# Edits to an antibody Fv against a Labrenzia monooxygenase

The chemical problem at this site is to grip a surface where charged and polar side chains alternate with nonpolar ones, along a helix and the loop beyond it. Groups that give up their water on binding need suitable partners in return. The target was antibiotic biosynthesis monooxygenase from Labrenzia sp. VG12, and the binder was an antibody Fv. All structures and binding effects described here were computed rather than measured, and may be mistaken.

Target sequence: MFAVTVLFQIKEGQMDAFMPLMIDNAQASMRLEPGCRQFDVCCDAARPHDVFLYEIYDDEAAFKAHLQTAHFLSFDAAVADMIREKTVRTYLQVAQ

Starting design: VH: EVQLVESGGGLIQPGGSLRLSCVVSGFAIKKFEMSWIRQAPGKGLEWVSVILVSAITYYADSVKGRFTISRDSSQNTLYLQMNSLRAEDTAVYYCARLQRRDEAWGQGTLVTVSS VL: DIQMTQSPSPLSASVGDRVTITCQASQDIVGILNWYQQKPGKAPKLLIHDASTLQAGVPSRFSGSGSGTDFTFTISSLQPEDIATYYCQQDGENSYTFGGGTKVEIK

In silico complex, binder last:
Amino acid sequence: MFAVTVLFQIKEGQMDAFMPLMIDNAQASMRLEPGCRQFDVCCDAARPHDVFLYEIYDDEAAFKAHLQTAHFLSFDAAVADMIREKTVRTYLQVAQ
Amino acid sequence: EVQLVESGGGLIQPGGSLRLSCVVSGFAIKKFEMSWIRQAPGKGLEWVSVILVSAITYYADSVKGRFTISRDSSQNTLYLQMNSLRAEDTAVYYCARLQRRDEAWGQGTLVTVSS
Amino acid sequence: DIQMTQSPSPLSASVGDRVTITCQASQDIVGILNWYQQKPGKAPKLLIHDASTLQAGVPSRFSGSGSGTDFTFTISSLQPEDIATYYCQQDGENSYTFGGGTKVEIK
């Protein structure tokens, strides 16, 4: 398994526009990508501009395929101006 | 407990209109894709429409321009406005949350389009 | 749109028989293939998602396999409660496609 974490820091006033698009992409990834095993969208009232993603793929190739999907590319383009900062980390080992 | 309850079906003449409702309990409909699926008597399943969390909508070609999916998040209710009804629209209409690990379907409401 | 063709339809078998239903897509599917059971007068029930993964609470006599254009659904030992119509279903990017269904009956 291959894990990906993303921390988005969303610009002030943009969360209400960002979250529905983020959830569309998460649900499309689970519905359309055989190699996407888990896609969690996490937020917390204590950090109202943070959105954290926890994503599990079959392998790194499945994650690279995710980056080429129409639903990801549409999401990425639509939210580009809403993001203050984006931090991506990848993990080759997942224990469950 | 998750429940989806459809209503608004009935007998209507061709060219008429109906609005179907699906009242949902156990989850917030604004957090999920919500779909309508229909089944003509003695026939197979046919997907009709979906509304995404972002409110983007899609329709089967057979209903485009005639049917409109919508929702009211404050009443937790999904709608299907059906205009210019035809005999081939006769079916049981289900609302559903088509989420792979936690799917939920209503029991359906019958729409009959007949002279 | 992708067309989904199921066979056989209908199907008659005896209790205890192995039942096999096939689903063939008109082209390689891009999304995920699922299998549904529908009993008379009831809403459809998802049994198998992603070709082979059983939903929680589904008996182990049900199984699925396949990839690309050719998919198979199997009941290893048919039970009386398995009388139903079975559908394959493919998730498209902006739509869903169901197969025509296979009605399974007891001889």

Residues are numbered sequentially along each chain, not by an antibody convention. At the start, the heavy chain met target Pro20, Ile23, Asp24, Gln27 and Arg31, while the light chain covered target Arg31 through Pro34. Each round was compared with the working design, the best so far.

Round 1. Heavy-chain I56G + light-chain E93D was predicted to bind far worse. Light-chain Glu93 had made a backbone hydrogen bond to target Arg31 and rested against target Leu32, whereas heavy-chain Ile56 had no steady contact. The variant gave no reliable pose. A shorter acid or a more flexible heavy-chain loop could have been responsible.

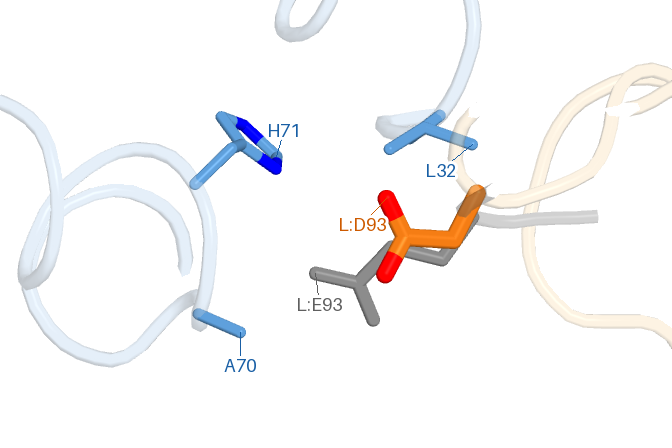
Light-chain E93D near target Leu32, Ala70 and His71, with the old side chain in gray, the new one in orange and target residues in blue. Dashes in these pictures mark polar contacts in a single prediction; the description keeps to bonds found in a majority of the models.

Round 2. Light-chain G31S + D91L came out about level in the prediction and was not kept. Leu91 lay against target Arg31 as Asp91 had, and Ser31 lost the glancing contact of Gly31 with target Leu32. Heavy-chain Glu33 gained packing on target Gln27, and light-chain Val30 on target Pro34, without net benefit.

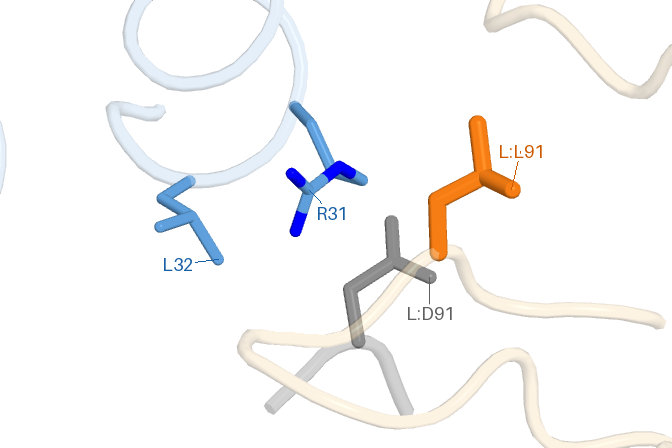
Light-chain D91L beside target Arg31 and Leu32.

Round 3. Light-chain D91N was predicted to bind better and became the working design. Asn91 kept the packing against target Arg31 and added a hydrogen bond to its backbone, although light-chain Glu93 stopped packing on target Leu32. An amide can donate a hydrogen bond to a backbone carbonyl, which a carboxylate cannot, and this may have contributed.

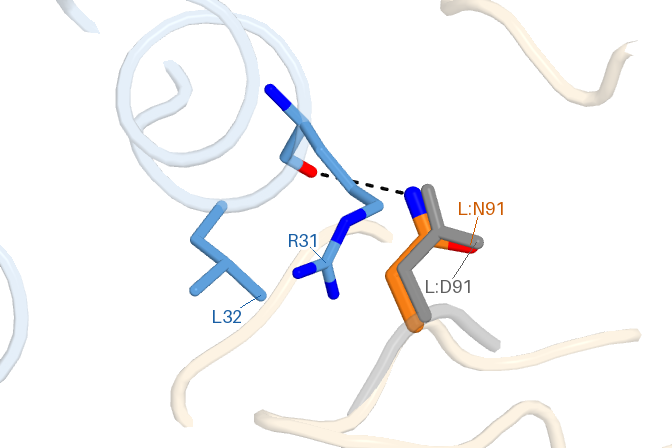
Light-chain D91N beside target Arg31 and Leu32.

Round 4. With heavy-chain L52G + light-chain Y96F, the modelled interaction got weaker. Heavy-chain Leu52 had packed against target Asp24, which glycine hardly reached. Light-chain Phe96 still lay on target Arg31, but light-chain Ile32 lost its contact with that arginine. Reduced packing was a plausible cause, though the missing tyrosine hydroxyl could also have mattered.

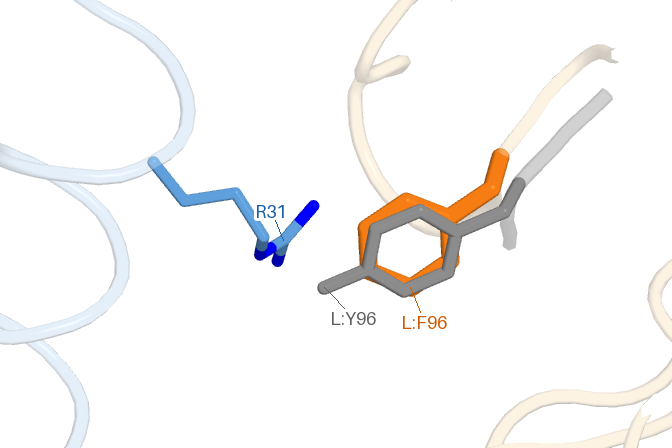
Light-chain Y96F beside target Arg31.

Round 5. Heavy-chain R100V + light-chain G31D was a far poorer predicted binder. Heavy-chain Arg100 had hydrogen-bonded to the backbone of target Met30, Glu33, Pro34 and Cys36, while light-chain Gly31 only brushed target Leu32. No dependable pose remained. Valine has neither the reach nor the donors of arginine, making it the likelier culprit, but the added acid was not tested alone.

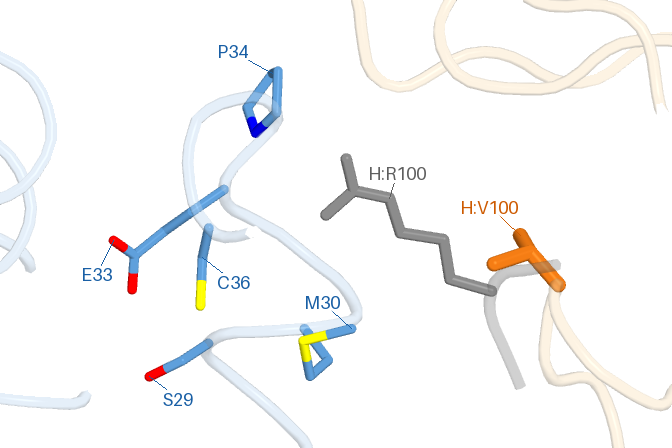
Heavy-chain R100V, laid onto the earlier design's pose, with target Ser29, Met30, Glu33, Pro34 and Cys36.

Round 6. Heavy-chain S54L + I56L came out far behind in the prediction. Ser54 had sat against target Pro20 and hydrogen-bonded to target Asp24 through both backbone and side chain; Ile56 only grazed that aspartate. The variant could not be placed with confidence. Leucine at position 54 removed a hydroxyl and added bulk, either of which might disrupt such a close polar fit.

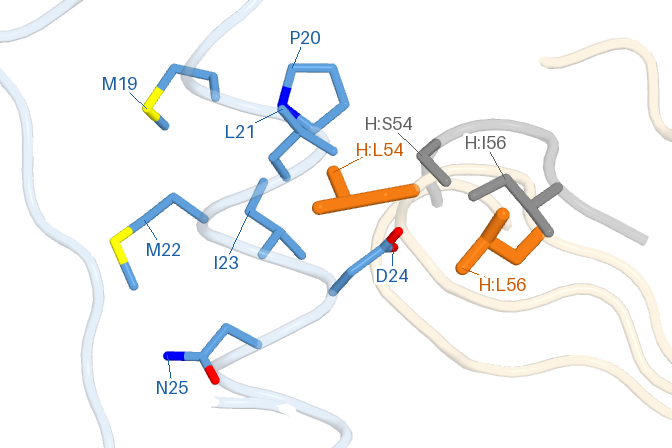
Heavy-chain S54L + I56L, laid onto the earlier design's pose, along target Met19 to Asn25.

Round 7. Heavy-chain S54G + light-chain G92I was expected to be a much weaker binder, and its pose was uncertain. Glycine at heavy-chain position 54 could not offer the serine hydroxyl to target Asp24. Light-chain Gly92 had made a backbone hydrogen bond to target Arg31, and a branched residue might have distorted that loop. The two effects could not be separated.

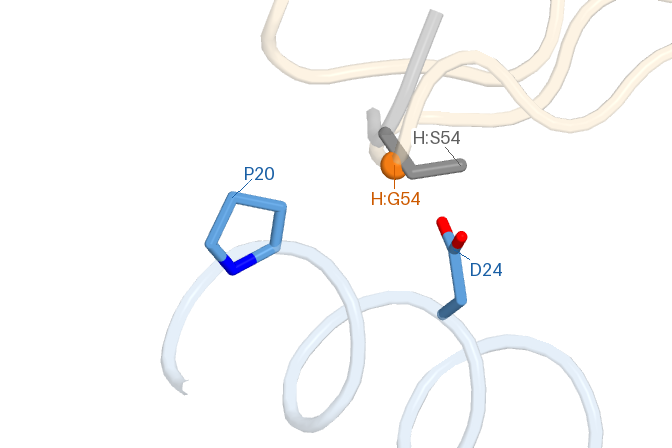
Heavy-chain S54G beside target Pro20 and Asp24.

Round 8. Light-chain N91D + Y96R was predicted to bind far worse. Asp91 formed a salt bridge with target Arg31 but gave up the hydrogen bond to its backbone, and Arg96 put a positive charge where tyrosine had packed against it. Light-chain Ile32 lost contact with target Arg31 and Pro34, and light-chain Glu93 lost its backbone hydrogen bond. Repulsion between the arginines probably compounded the reversal of round 3.

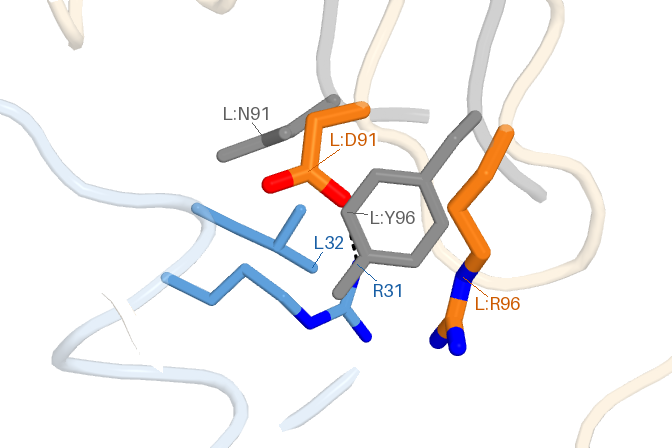
Light-chain N91D + Y96R beside target Arg31 and Leu32.

Round 9. Heavy-chain E33M + light-chain I32G came out far ahead in the prediction, and both edits entered the working design. Heavy-chain Met33 kept the backbone hydrogen bond to target Gln27 and the packing on target Arg31, but lost the salt bridge. Light-chain Ile32 had lain across target Arg31 to Pro34, whereas glycine only skimmed Pro34. The lost contacts did not explain the gain. Methionine may have covered the arginine without the cost of burying an acid, or glycine may have relieved crowding.

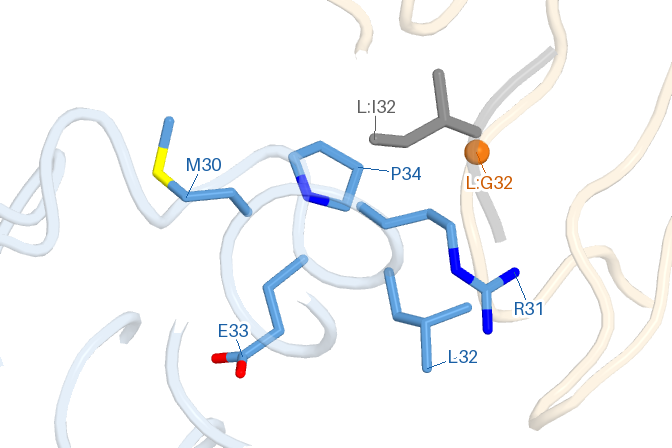
Light-chain I32G beside target Met30 to Pro34.

Round 10. Heavy-chain S54K made the modelled interaction far weaker. The contacts of Ser54 with target Pro20 and Asp24 gave way to no trustworthy pose, although lysine could in principle pair with aspartate. This single edit showed the position to be sensitive. Together with rounds 6 and 7, it suggested a need for a small hydrogen-bond donor.

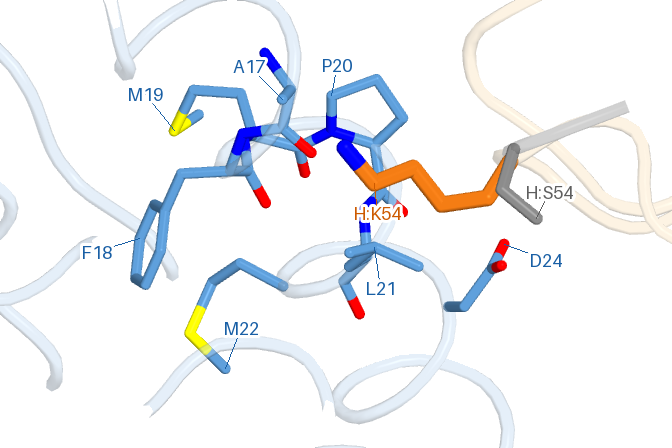
Heavy-chain S54K, laid onto the earlier design's pose, with target Ala17 to Met22 and Asp24.

Round 11. Light-chain N91P left predicted binding about unchanged and was not adopted. Proline gave up the hydrogen bond and packing of Asn91 with target Arg31 and rested on target Leu32 instead. The hydrogen bond was therefore apparently replaceable, perhaps by nonpolar contact or a stiffer loop.

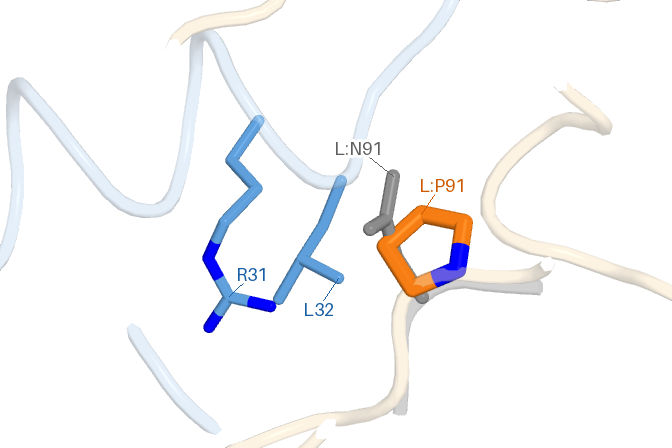
Light-chain N91P beside target Arg31 and Leu32.

Round 12. Heavy-chain Q99N + light-chain N94F was a poorer predicted binder. Shortening heavy-chain Gln99 removed a marginal contact with target Gln27. Light-chain Phe94, like the asparagine before it, scarcely met target Arg31, so the ring bought no new packing. These small contact changes did not account for the decline.

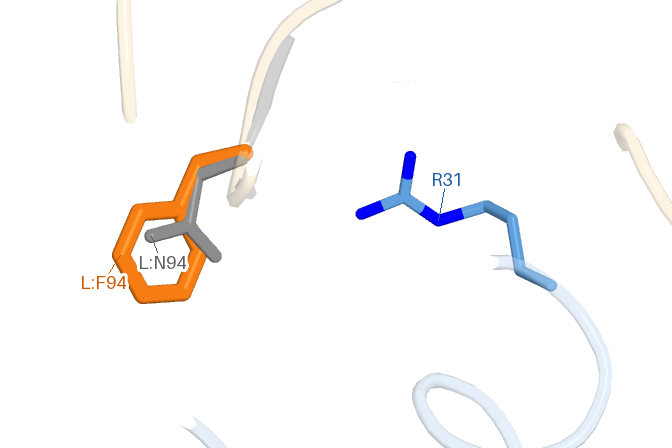
Light-chain N94F near target Arg31.

Round 13. Heavy-chain F32L + L52F came out behind in the prediction. Position 32 remained at the fringe of target Gln27, and Phe52 packed on target Asp24 as leucine had. The contacts offered no explanation, though the changes in size may have unsettled the heavy-chain loops.

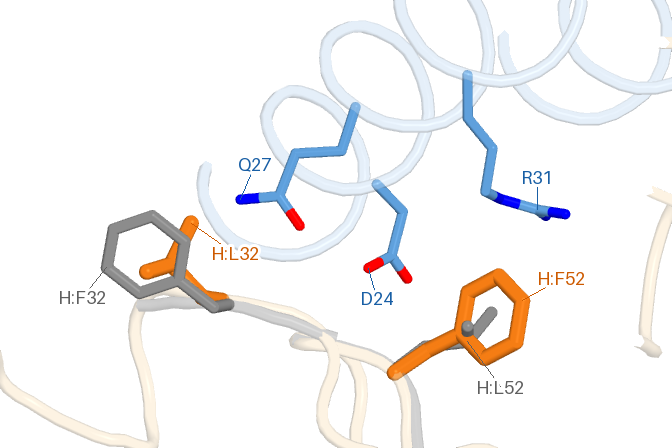
Heavy-chain F32L + L52F near target Asp24, Gln27 and Arg31.

Round 14. Heavy-chain K31L + light-chain N91P was expected to bind about as well as the working design, which was retained. Heavy-chain Leu31 preserved the backbone hydrogen bond to target Gln27, and light-chain Pro91 again traded target Arg31 for Leu32. Since proline alone had been neutral, the lysine side chain appeared to contribute little.

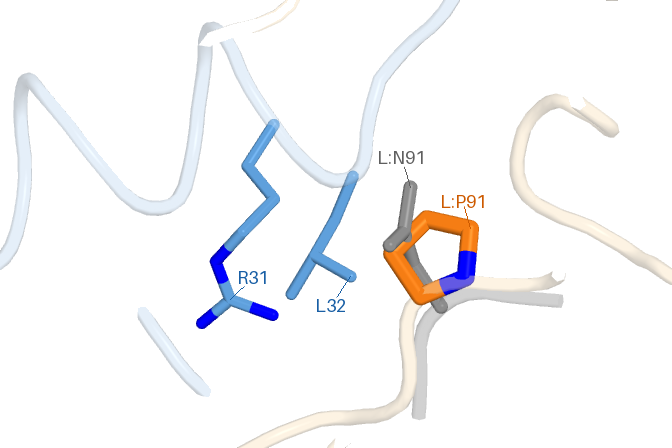
Light-chain N91P, from the paired variant, beside target Arg31 and Leu32.

Round 15. Heavy-chain K30R + light-chain G32I was predicted to bind better, and both edits were kept. Neither lysine nor arginine at heavy-chain position 30 had a steady target contact. The restored light-chain Ile32 packed on target Pro34, light-chain Asp50 lost its contact there, and heavy-chain Arg100 gained a hydrogen bond to that proline's backbone. The result suggested that methionine, rather than glycine, had driven round 9, although neither was tested alone.

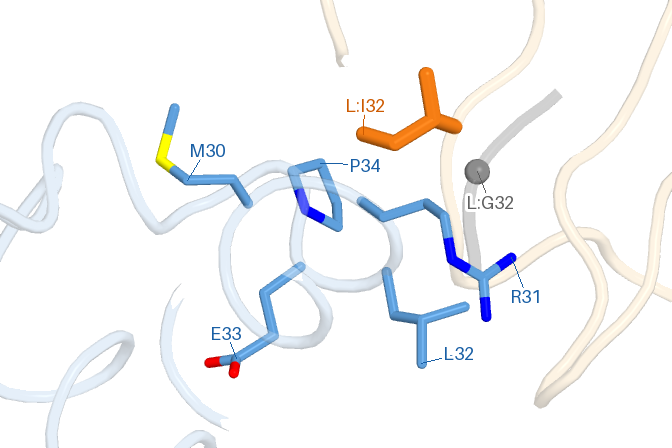
Light-chain G32I beside target Met30 to Pro34.

The design from round 15 was the best overall. It differed from the start by heavy-chain K30R + E33M and light-chain D91N, had a confidently modelled interface, and was predicted to bind far better.

Final design: VH: EVQLVESGGGLIQPGGSLRLSCVVSGFAIRKFMMSWIRQAPGKGLEWVSVILVSAITYYADSVKGRFTISRDSSQNTLYLQMNSLRAEDTAVYYCARLQRRDEAWGQGTLVTVSS VL: DIQMTQSPSPLSASVGDRVTITCQASQDIVGILNWYQQKPGKAPKLLIHDASTLQAGVPSRFSGSGSGTDFTFTISSLQPEDIATYYCQQNGENSYTFGGGTKVEIK

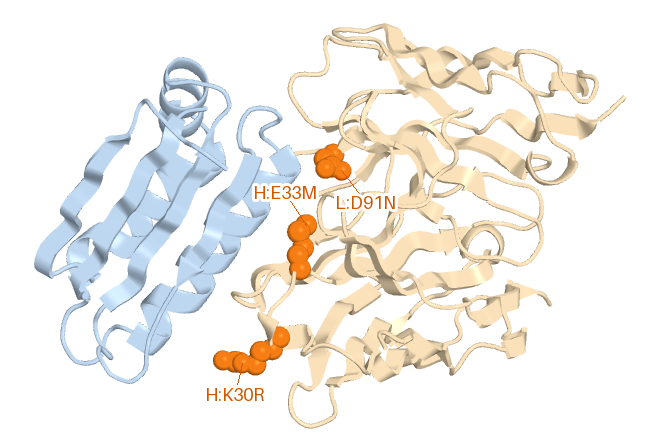
The final complex, with the target in pale blue, the binder in pale orange and side chains that differ from the start as orange spheres.

Against this target, the predictions favored three anchoring regions. At target Pro20, Ile23 and Asp24, they favored heavy-chain Leu52 and Val53 for packing, with the small hydroxyl of Ser54 bonded to the aspartate. At the backbone of target Met30, Glu33, Pro34 and Cys36, they favored the long, multiple donor of heavy-chain Arg100, with light-chain Ile32 against the proline. Around target Arg31, they favored uncharged side chains: heavy-chain Met33, light-chain Tyr96, and asparagine or proline at light-chain position 91. Backbone hydrogen bonds completed the interface, from light-chain Gly92, Glu93 and Ser95 to target Arg31, and from heavy-chain positions 31 and 33 to target Gln27.

The clearest edit to avoid was replacing heavy-chain Ser54. Paired edits also argued against removing heavy-chain Arg100, resizing heavy-chain Leu52, adding bulk at light-chain Gly92 or placing a positive charge beside target Arg31. The best predicted design needed no salt bridge to that arginine.